Mutating a nanobody against the sporulation protein YabP, round by round

Target, sporulation protein YabP from Bacillota: MGYDNERPAPHHVVLEERGSLSISGVNDVESFDDRSVTMTTVAGTMVVSGEGLHIEKFSMDGGDLRVEGKINAITYEDDRPGESAGFFSRLFR

Starting binder, a nanobody: QVQLQESGGGLVQPGGSLRLSCAASGDVLSIKRMGWYRQSPGKQRELVATIDSGDIASHVYSVKGRFTISRENAKNAWYLQMNSLKPEDTGVYYCHARFRSGPSSWGQGTQVTVSS

Computed backbone of the complex, before any changes:
């Protein structure tokens, strides 16, 4: 059973004081600004919503992401046709 | 697939400036997002800045206000303007192209050394 490069780490999400968010198992950061951070993870697409958000560190090789700011929500988006996947995109157009 | 070539690195004193360039060739229109990453000795490649196809730029906290990512559509080129350089900015800087599907592409890197 031969596969490509295996992802080395599980997916952990640690929120401290609602102001510092550490995430592992991150494959890529799709987009980020002071209101939201969208990423792909080994556990699916994840959106962090908040205020004054910024990235302290993202290691592509290690899959580690640190987000700072006021965290309002952490949401996983399933790949479903036409329903929940479009909601936040429409709000931020 | 694209080929990426960085240039503009060098030796500079603290407080100095450099402008890095990333030239892209091949299927350039397929690029969804371009980024700059840097790798300090003994560390992994870490994000510095990104710019998407809609010219929305984002910078990590440690470089905000000092570095600016930009693009020049006519030349298929991306830039990283680096001002107020500090010794901790020393490393190899890579440009990185993300596509809508398939593996991403890395340049070969350009060395930036900030030392008095």
């Amino acid at each position: 059973m031969g596969y490509d490069n295996e992802r080395p780490a599980p997916h952990h999400v640690v929120l401290e004081e609602r102001g510092s968010l550490s995430i592992s198992g991150v494959n890529d950061v799709e987009s980020f600004d002071d209101r939201s951070v969208t990423m792909t993870t080994v556990a699916g697409t994840m959106v962090v919503s908040g205020e004054g958000l910024h990235i302290e560190k993202f290691s592509m090789d290690g899959g580690d992401l640190r987000v700072e700011g006021k965290i309002n929500a952490i949401t996983y988006e399933d790949d479903r046709p036409g329903e929940s996947a479009g909601f936040f995109s429409r709000l931020f157009r | 697939q694209v080929q990426l070539q960085e240039s503009g690195g060098g030796l500079v004193q603290p407080g100095g400036s450099l402008r890095l360039s990333c030239a892209a060739s091949g299927d350039v229109l397929s690029i969804k997002r371009m980024g700059w990453y840097r790798q300090s000795p003994g560390k992994q490649r870490e994000l510095v800045a990104t710019i998407d196809s809609g010219d929305i730029a984002s910078h990590v906290y440690s470089v905000k206000g000092r570095f600016t990512i930009s693009r020049e559509n006519a030349k298929n080129a991306w830039y990283l303007q680096m001002n107020s350089l500090k010794p901790e900015d020393t490393g190899v800087y890579y440009c990185h192209a993300r596509f809508r599907s398939g593996p991403s592409s890395w340049g070969q890197g350009t060395q930036v050394t900030v030392s008095s």

Every structure and every effect on binding described here was computed, and none was measured. Residues are numbered sequentially along each chain as shown.

1. Change: L29R/D55G. Predicted effect on the binder's hold on the target: tighter. Leu29 sits in CDR1 and Asp55 in CDR2, and neither had a steady contact with the target. Their replacements, Arg29 and Gly55, had none either, so direct contacts don't explain the gain. One possible reason is charge: the pair adds a positive charge and removes a negative one, and the target's surface here includes the acidic residues Asp28, Glu30 and Asp61. The two mutations came together, so neither can be credited alone. Both were carried forward as the new baseline.

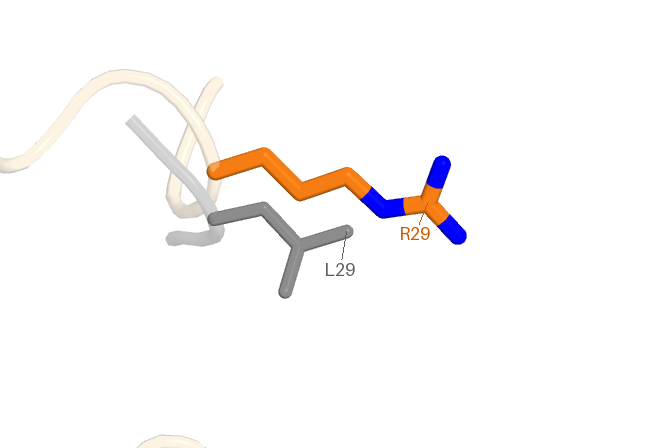
L29R in close-up, with the old side chain in gray and the new one in orange; target residues would be blue, but none is close enough to be drawn. Dashes in these pictures mark polar contacts in a single prediction; the description keeps to bonds found in a majority of the models.

2. Once R33I/H96N is made, the interaction with the target is predicted to be badly undermined. In the baseline, the binder's Arg33, in CDR1, formed salt bridges with the target's Asp28 and Glu30, and its side chain hydrogen-bonded to the backbone of Val29 and Glu30. Ile33 kept only some packing against Glu30, probably because an uncharged, greasy side chain can't replace those polar links. In CDR3, His96 had packed on the target's Met60, and Asn96 found no steady partner. The binder's Lys32 also lost its salt bridge with Glu30. Arg98 gained a hydrogen bond to the backbone of Val29, and Trp106 now packed on Met60. The baseline stayed as it was.

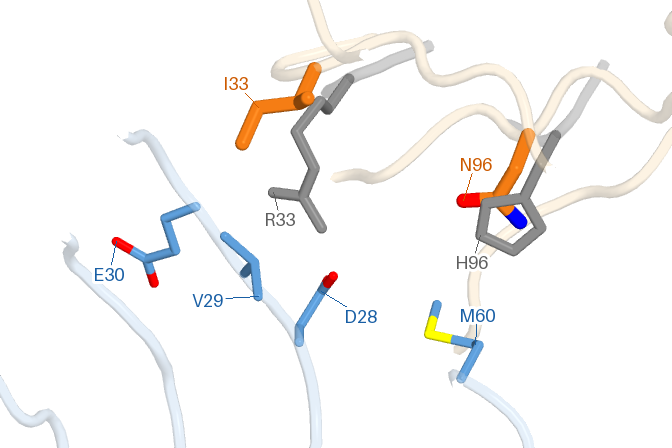
R33I and H96N in close-up, with target residues Asp28, Val29, Glu30 and Met60.

3. Once R98D is introduced, the interaction between this binder and the target is predicted to weaken. Arg98, in CDR3, had packed against the target's Asp28 and formed a salt bridge with it. Asp98 put a second negative charge near that same residue. The likely reason for the loss is that an attraction became a repulsion. This mutation was made alone, so the result belongs to it. Arg98 was kept.

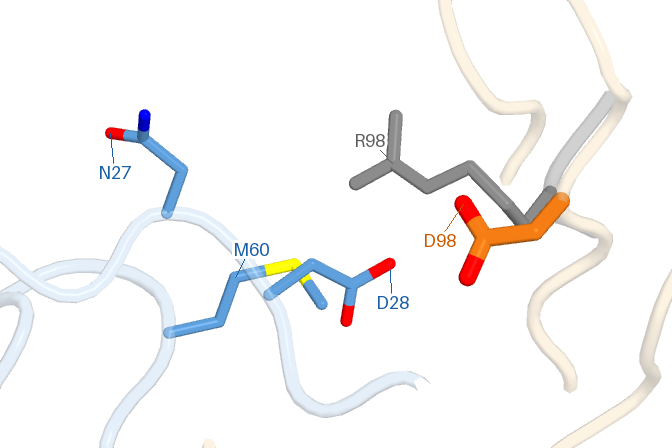
R98D in close-up, with target residues Asn27, Asp28 and Met60.

4. Change: R33H/S58A. Predicted effect on the binder's hold on the target: much looser. His33 made only slight contact with the target's Val29, in place of Arg33's salt bridges and hydrogen bonds. In CDR2, the side chain of Ser58 had hydrogen-bonded to the backbone of the target's Phe32 and packed on that residue. Ala58 still packed there but, with no polar group on its side chain, could not keep the hydrogen bond. This round can't say how much of the loss came from each mutation. Neither was carried forward.

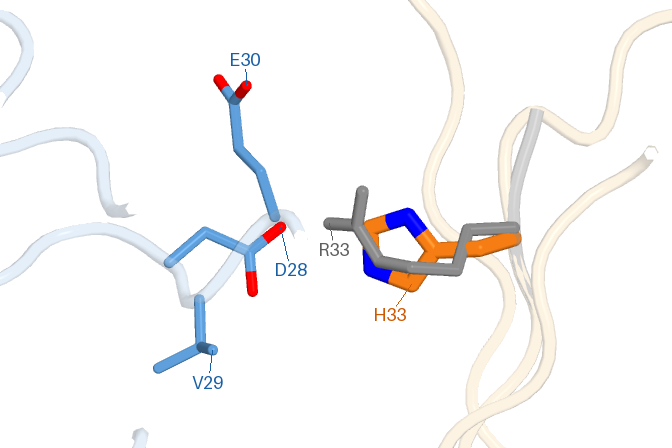
R33H in close-up, with target residues Asp28, Val29 and Glu30.

5. Once R33M/S58F is made, the interaction with the target is predicted to be severely undermined. The model did not settle on a trustworthy placement for this variant, so its new contacts can't be described. What was at stake is clear: Arg33's links to Asp28, Val29 and Glu30, and Ser58's hydrogen bond and packing at Phe32. Methionine is long but uncharged, so it could not form salt bridges with the two acids, which may account for part of the loss. The effect of Phe58 can't be separated from it. The baseline was unchanged.

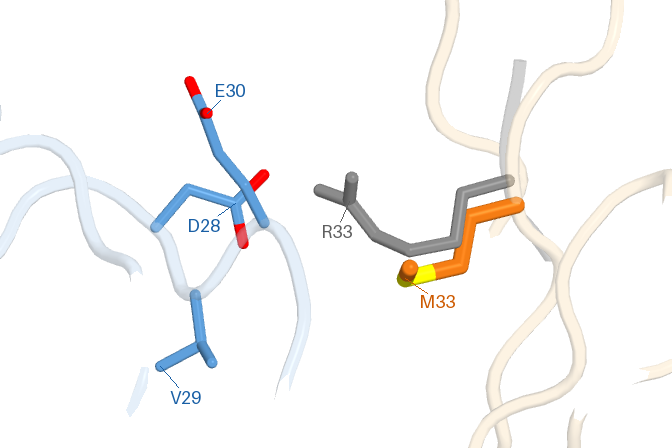
R33M in close-up, with target residues Asp28, Val29 and Glu30.

6. Once R33M/R98Y is introduced, the interaction between this binder and the target is predicted to weaken greatly. Again there was no reliable placement to read contacts from. In the baseline, Arg33 and Arg98 both formed salt bridges with the target's Asp28. This pair removed both positive charges at once, which is a plausible reason for the large loss, though the round doesn't show which removal mattered more. Both arginines stayed in the baseline.

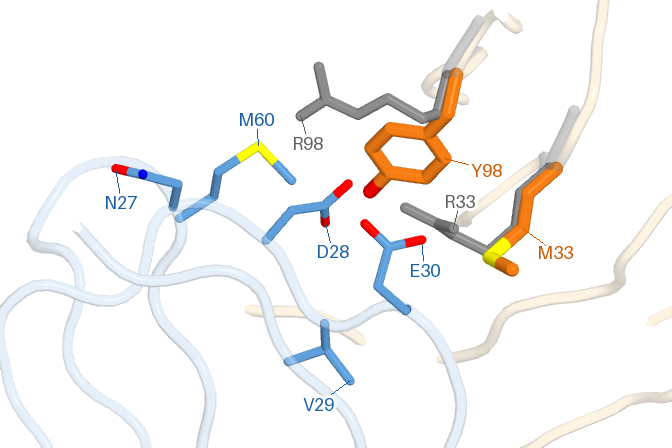
R33M and R98Y laid onto the earlier design's pose, with target residues Asn27, Asp28, Val29, Glu30 and Met60.

7. Change: K32H/R98H. Predicted effect on the binder's hold on the target: neither tighter nor looser. Lys32, in CDR1, had a salt bridge with the target's Glu30, and His32 made no steady contact. His98 replaced Arg98's salt bridge and packing at Asp28 with a hydrogen bond to the same residue. Arg33 lost its salt bridge with Glu30, while Trp106 gained packing on Met60. Histidine can still hydrogen-bond to an acid, which may be part of why the pair cost so little. With no predicted gain, the baseline kept Lys32 and Arg98.

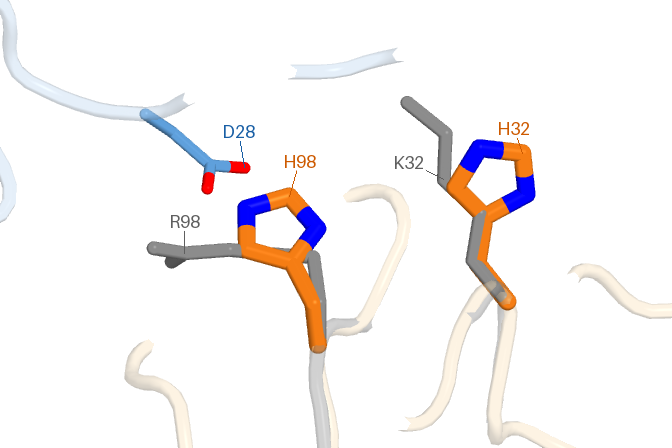
R98H and K32H in close-up, with the old binder laid onto the new pose and target residue Asp28 drawn.

8. Once T50P/R98D is made, the interaction with the target is predicted to be heavily undermined. Thr50, in CDR2, had only grazed the target's Phe32, while Arg98 held Asp28. The variant's placement was too uncertain to give new contacts. R98D had already been tried alone on this same baseline, with a smaller predicted loss, so T50P seems to have added harm of its own. Proline's rigidity may have disturbed the loop, though the model doesn't show this. Neither mutation was kept.

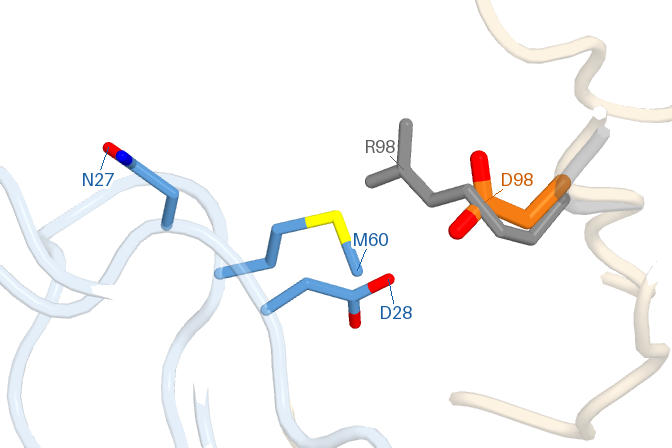
R98D laid onto the earlier design's pose, with target residues Asn27, Asp28 and Met60.

9. Once R33H is introduced, the interaction between this binder and the target is predicted to weaken greatly. This was the histidine of round 4, now without S58A. His33 made only glancing contact with the target's Asp28, Val29 and Glu30, and Arg33's salt bridges and hydrogen bonds were gone. Lys32 lost its salt bridge with Glu30 as well, and new packing of Trp106 on Met60 did not make up for it. Histidine is shorter than arginine and mostly uncharged at neutral pH, which probably explains the lost links. On its own, then, this mutation was enough for a large predicted loss. Arg33 stayed.

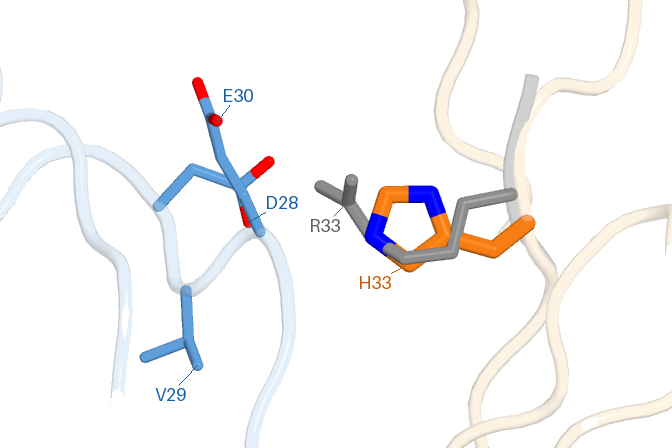
R33H in close-up, with target residues Asp28, Val29 and Glu30.

10. Change: R33W/H59Y. Predicted effect on the binder's hold on the target: much looser. No dependable placement came out of the model. His59, in CDR2, had only skimmed the target's Phe32, so the larger stake was at Arg33. Tryptophan brings a bulky aromatic ring but no positive charge for Asp28 and Glu30, a likely handicap. Since H59Y came along with it, the loss can't be pinned on Trp33 alone. The baseline was left alone.

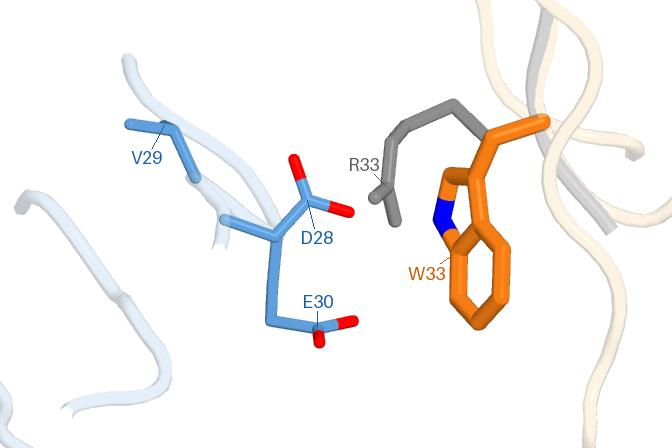
R33W laid onto the earlier design's pose, with target residues Asp28, Val29 and Glu30.

11. Once R33K/S58K is made, the interaction with the target is predicted to be undermined. Lys33 kept the salt bridge with the target's Asp28 and a hydrogen bond to the backbone of Val29, but lost Arg33's contacts with Glu30. Lys58 kept both of Ser58's contacts with Phe32: the side chain's hydrogen bond to its backbone, and the packing. The predicted loss was plain, but smaller than in the other rounds that replaced Arg33. Lysine's positive charge is a likely reason, with the caveat that S58K was also present. Arg33 and Ser58 both remained.

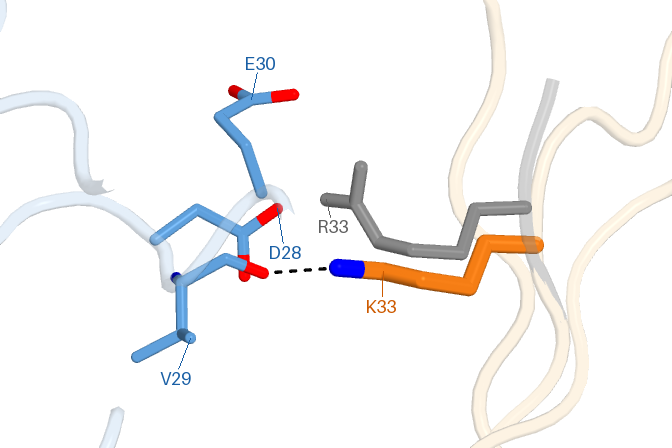
R33K in close-up, with target residues Asp28, Val29 and Glu30.

12. Once I56K/S58N is introduced, the interaction between this binder and the target is predicted to weaken. Ile56, in CDR2, had no steady contact, and Lys56 formed a new salt bridge with the target's Asp33. Asn58 kept Ser58's hydrogen bond to the backbone of Phe32 and the packing there. Trp106 also gained packing on Met60. On paper the interface had only gained, so the contacts don't explain the weaker prediction. Neither mutation was carried forward.

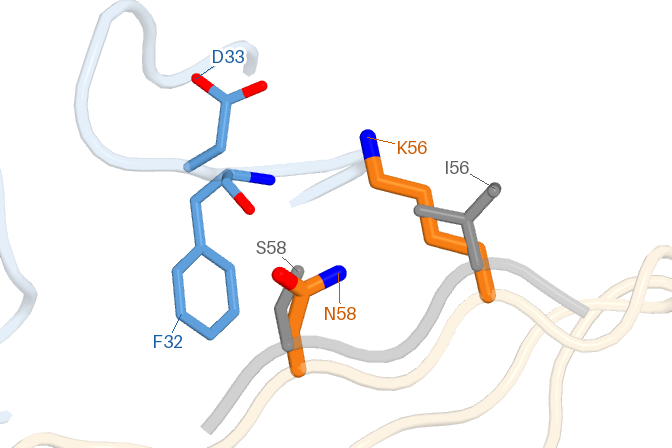
S58N and I56K in close-up, with target residues Phe32 and Asp33.

13. Change: R100W. Predicted effect on the binder's hold on the target: tighter. Arg100 is in CDR3, but it had no steady contact with the target, and Trp100 had none either. The contacts therefore give no reason for the improvement. It was a single mutation, so the predicted gain is its own. Trp100 joined Arg29 and Gly55 in the new baseline.

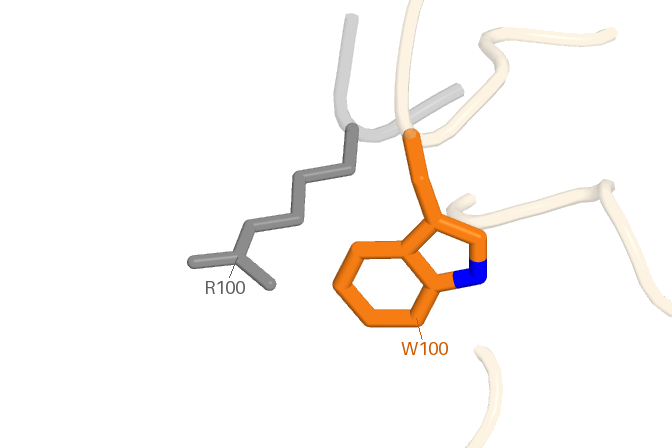
R100W in close-up, with no target residue close enough to be drawn.

14. Once S58T/H96K is made, the interaction with the target is predicted to be badly undermined. The model gave no placement worth trusting. In the baseline, Ser58 was bonded to and packed on Phe32, and His96 packed on Met60. Threonine keeps serine's hydroxyl and adds a little bulk, a modest change. Lysine puts a full charge beside a nonpolar methionine, which may be the greater problem, but the round doesn't separate the two. Ser58 and His96 were kept.

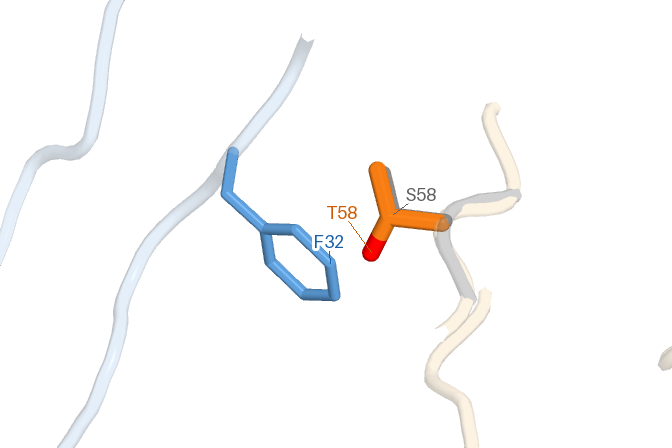
S58T laid onto the earlier design's pose, with target residue Phe32.

15. Once R33L is introduced, the interaction between this binder and the target is predicted to weaken greatly. Leu33 did no more than brush the target's Val29 and Glu30, and all of Arg33's salt bridges and hydrogen bonds were lost. His96 also lost its packing on Met60. In return, Arg45 gained a backbone-to-backbone hydrogen bond with Met60, and Trp106 packed on that residue. Leucine has no charge or polar group to offer the acids, the likely reason for the loss. No other mutation was present to share the blame. The baseline kept Arg33.

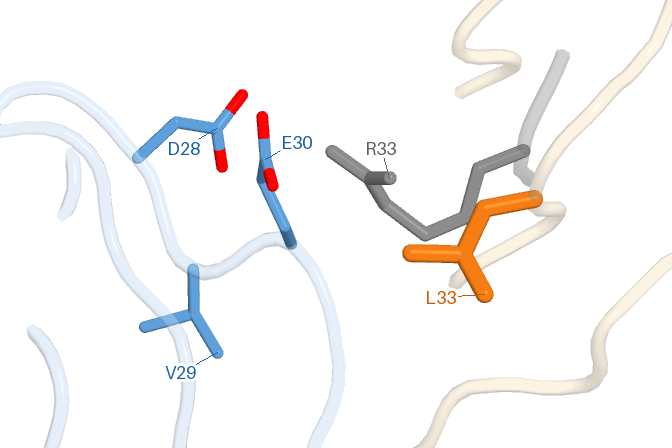
R33L in close-up, with target residues Asp28, Val29 and Glu30.

16. Change: M34I/D52S. Predicted effect on the binder's hold on the target: tighter. Met34 is in CDR1 and Asp52 in CDR2. Neither had a steady contact with the target before, and neither Ile34 nor Ser52 gained one. The contacts don't account for the result. D52S does remove a negative charge, as D55G did, which may suit an acidic surface, but M34I came with it and the credit can't be divided. Both were carried forward.

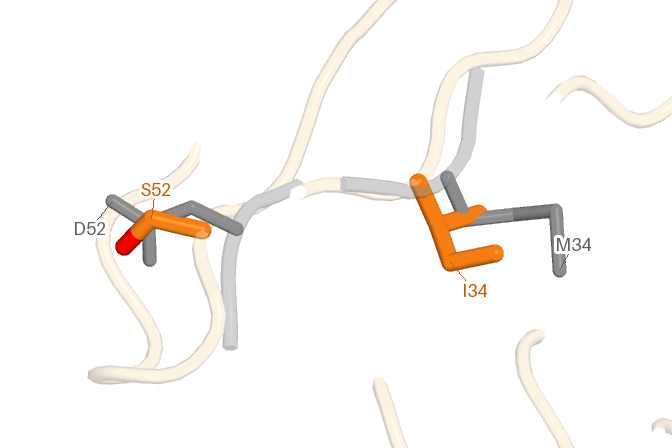
M34I and D52S in close-up, with no target residue close enough to be drawn.

17. Once S58L/R98A is made, the interaction with the target is predicted to be severely undermined. Leu58 still packed on the target's Phe32 but lost the hydrogen bond to its backbone. Ala98 made no steady contact, so the salt bridge with Asp28 was gone. Nearby, Arg33 no longer packed on Glu30, and Leu47 no longer packed on Phe32. Both new side chains are nonpolar and can't replace the polar links, a likely reason for the loss, though its division between them is unknown. Ser58 and Arg98 stayed.

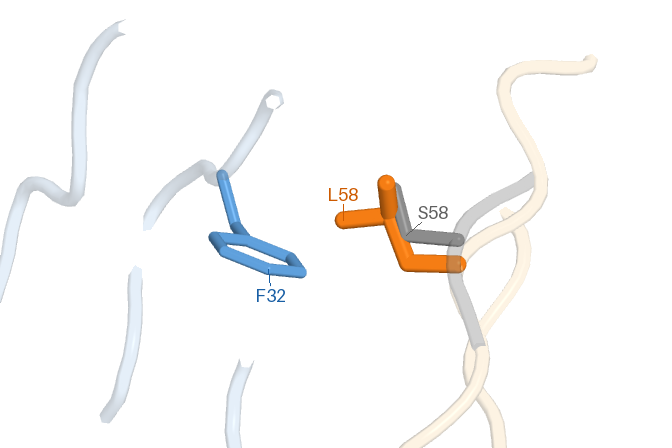
S58L in close-up, with target residue Phe32.

18. Once R33Y/H59F is introduced, the interaction between this binder and the target is predicted to weaken greatly. Tyr33 kept more than most replacements, with a hydrogen bond to the target's Asp28 and packing on Asp28 and Glu30. Phe59 still just grazed Phe32, as His59 had. Gln44 gained a hydrogen bond to the backbone of Gly62, Arg45 a backbone-to-backbone one with Met60, and Trp106 packing on Met60, while His96 lost its packing there. Tyrosine's lack of positive charge probably mattered, as its hydrogen bond is no salt bridge. The baseline was not changed.

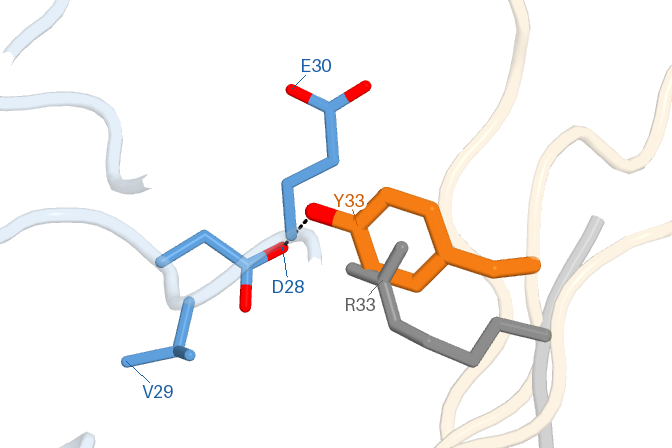
R33Y in close-up, with target residues Asp28, Val29 and Glu30.

The best design overall is the baseline left by round 16, carrying L29R, D55G, R100W, M34I and D52S: QVQLQESGGGLVQPGGSLRLSCAASGDVRSIKRIGWYRQSPGKQRELVATISSGGIASHVYSVKGRFTISRENAKNAWYLQMNSLKPEDTGVYYCHARFWSGPSSWGQGTQVTVSS

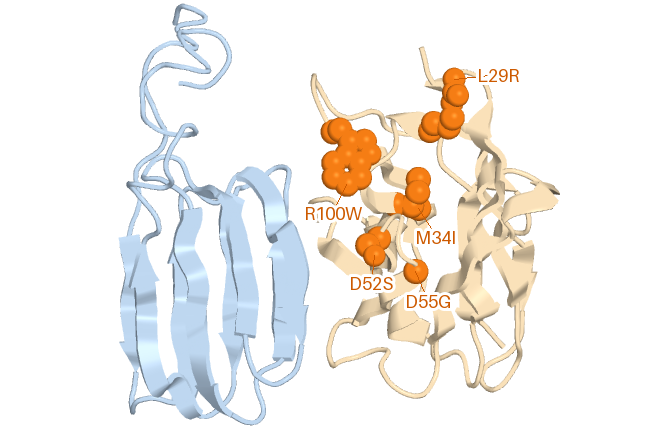
The whole final complex, with the target in pale blue, the binder in pale orange, and the side chains that differ from the start as orange spheres.

It is predicted to bind far more strongly than the starting nanobody, yet none of its five mutations touches the target steadily.

What this target seems to want, as far as the predictions go, is a positively charged CDR1 and CDR3 facing Asp28 and Glu30. Position 33 matters most clearly. Seven replacements for its arginine were tried and all were predicted to be worse, with histidine and leucine costing a great deal even on their own. Lysine, tested only alongside S58K, lost less. Position 98 favors arginine and should not be acidic. Histidine was tolerated there when paired with K32H, which also suggests that Lys32's salt bridge is not essential.

At position 58, the predictions favor keeping the small, polar serine against Phe32. Six alternatives all came out worse, but always with a second mutation, and some kept its contacts. His96, packed on Met60, also looks worth keeping, on similarly shared evidence. Proline at position 50 is best avoided.

The framework supplies the rest: Gln44 with Ser59, Arg45 with Asp61, Glu46 with Lys57, Leu47 with Phe32 and Phe58, and Val60 and Tyr61 around Ile55. These positions were never mutated, so keeping them is a cautious choice rather than a tested one. Away from the contacts, the predictions favor Trp100 and, less separably, fewer acidic residues in CDR2.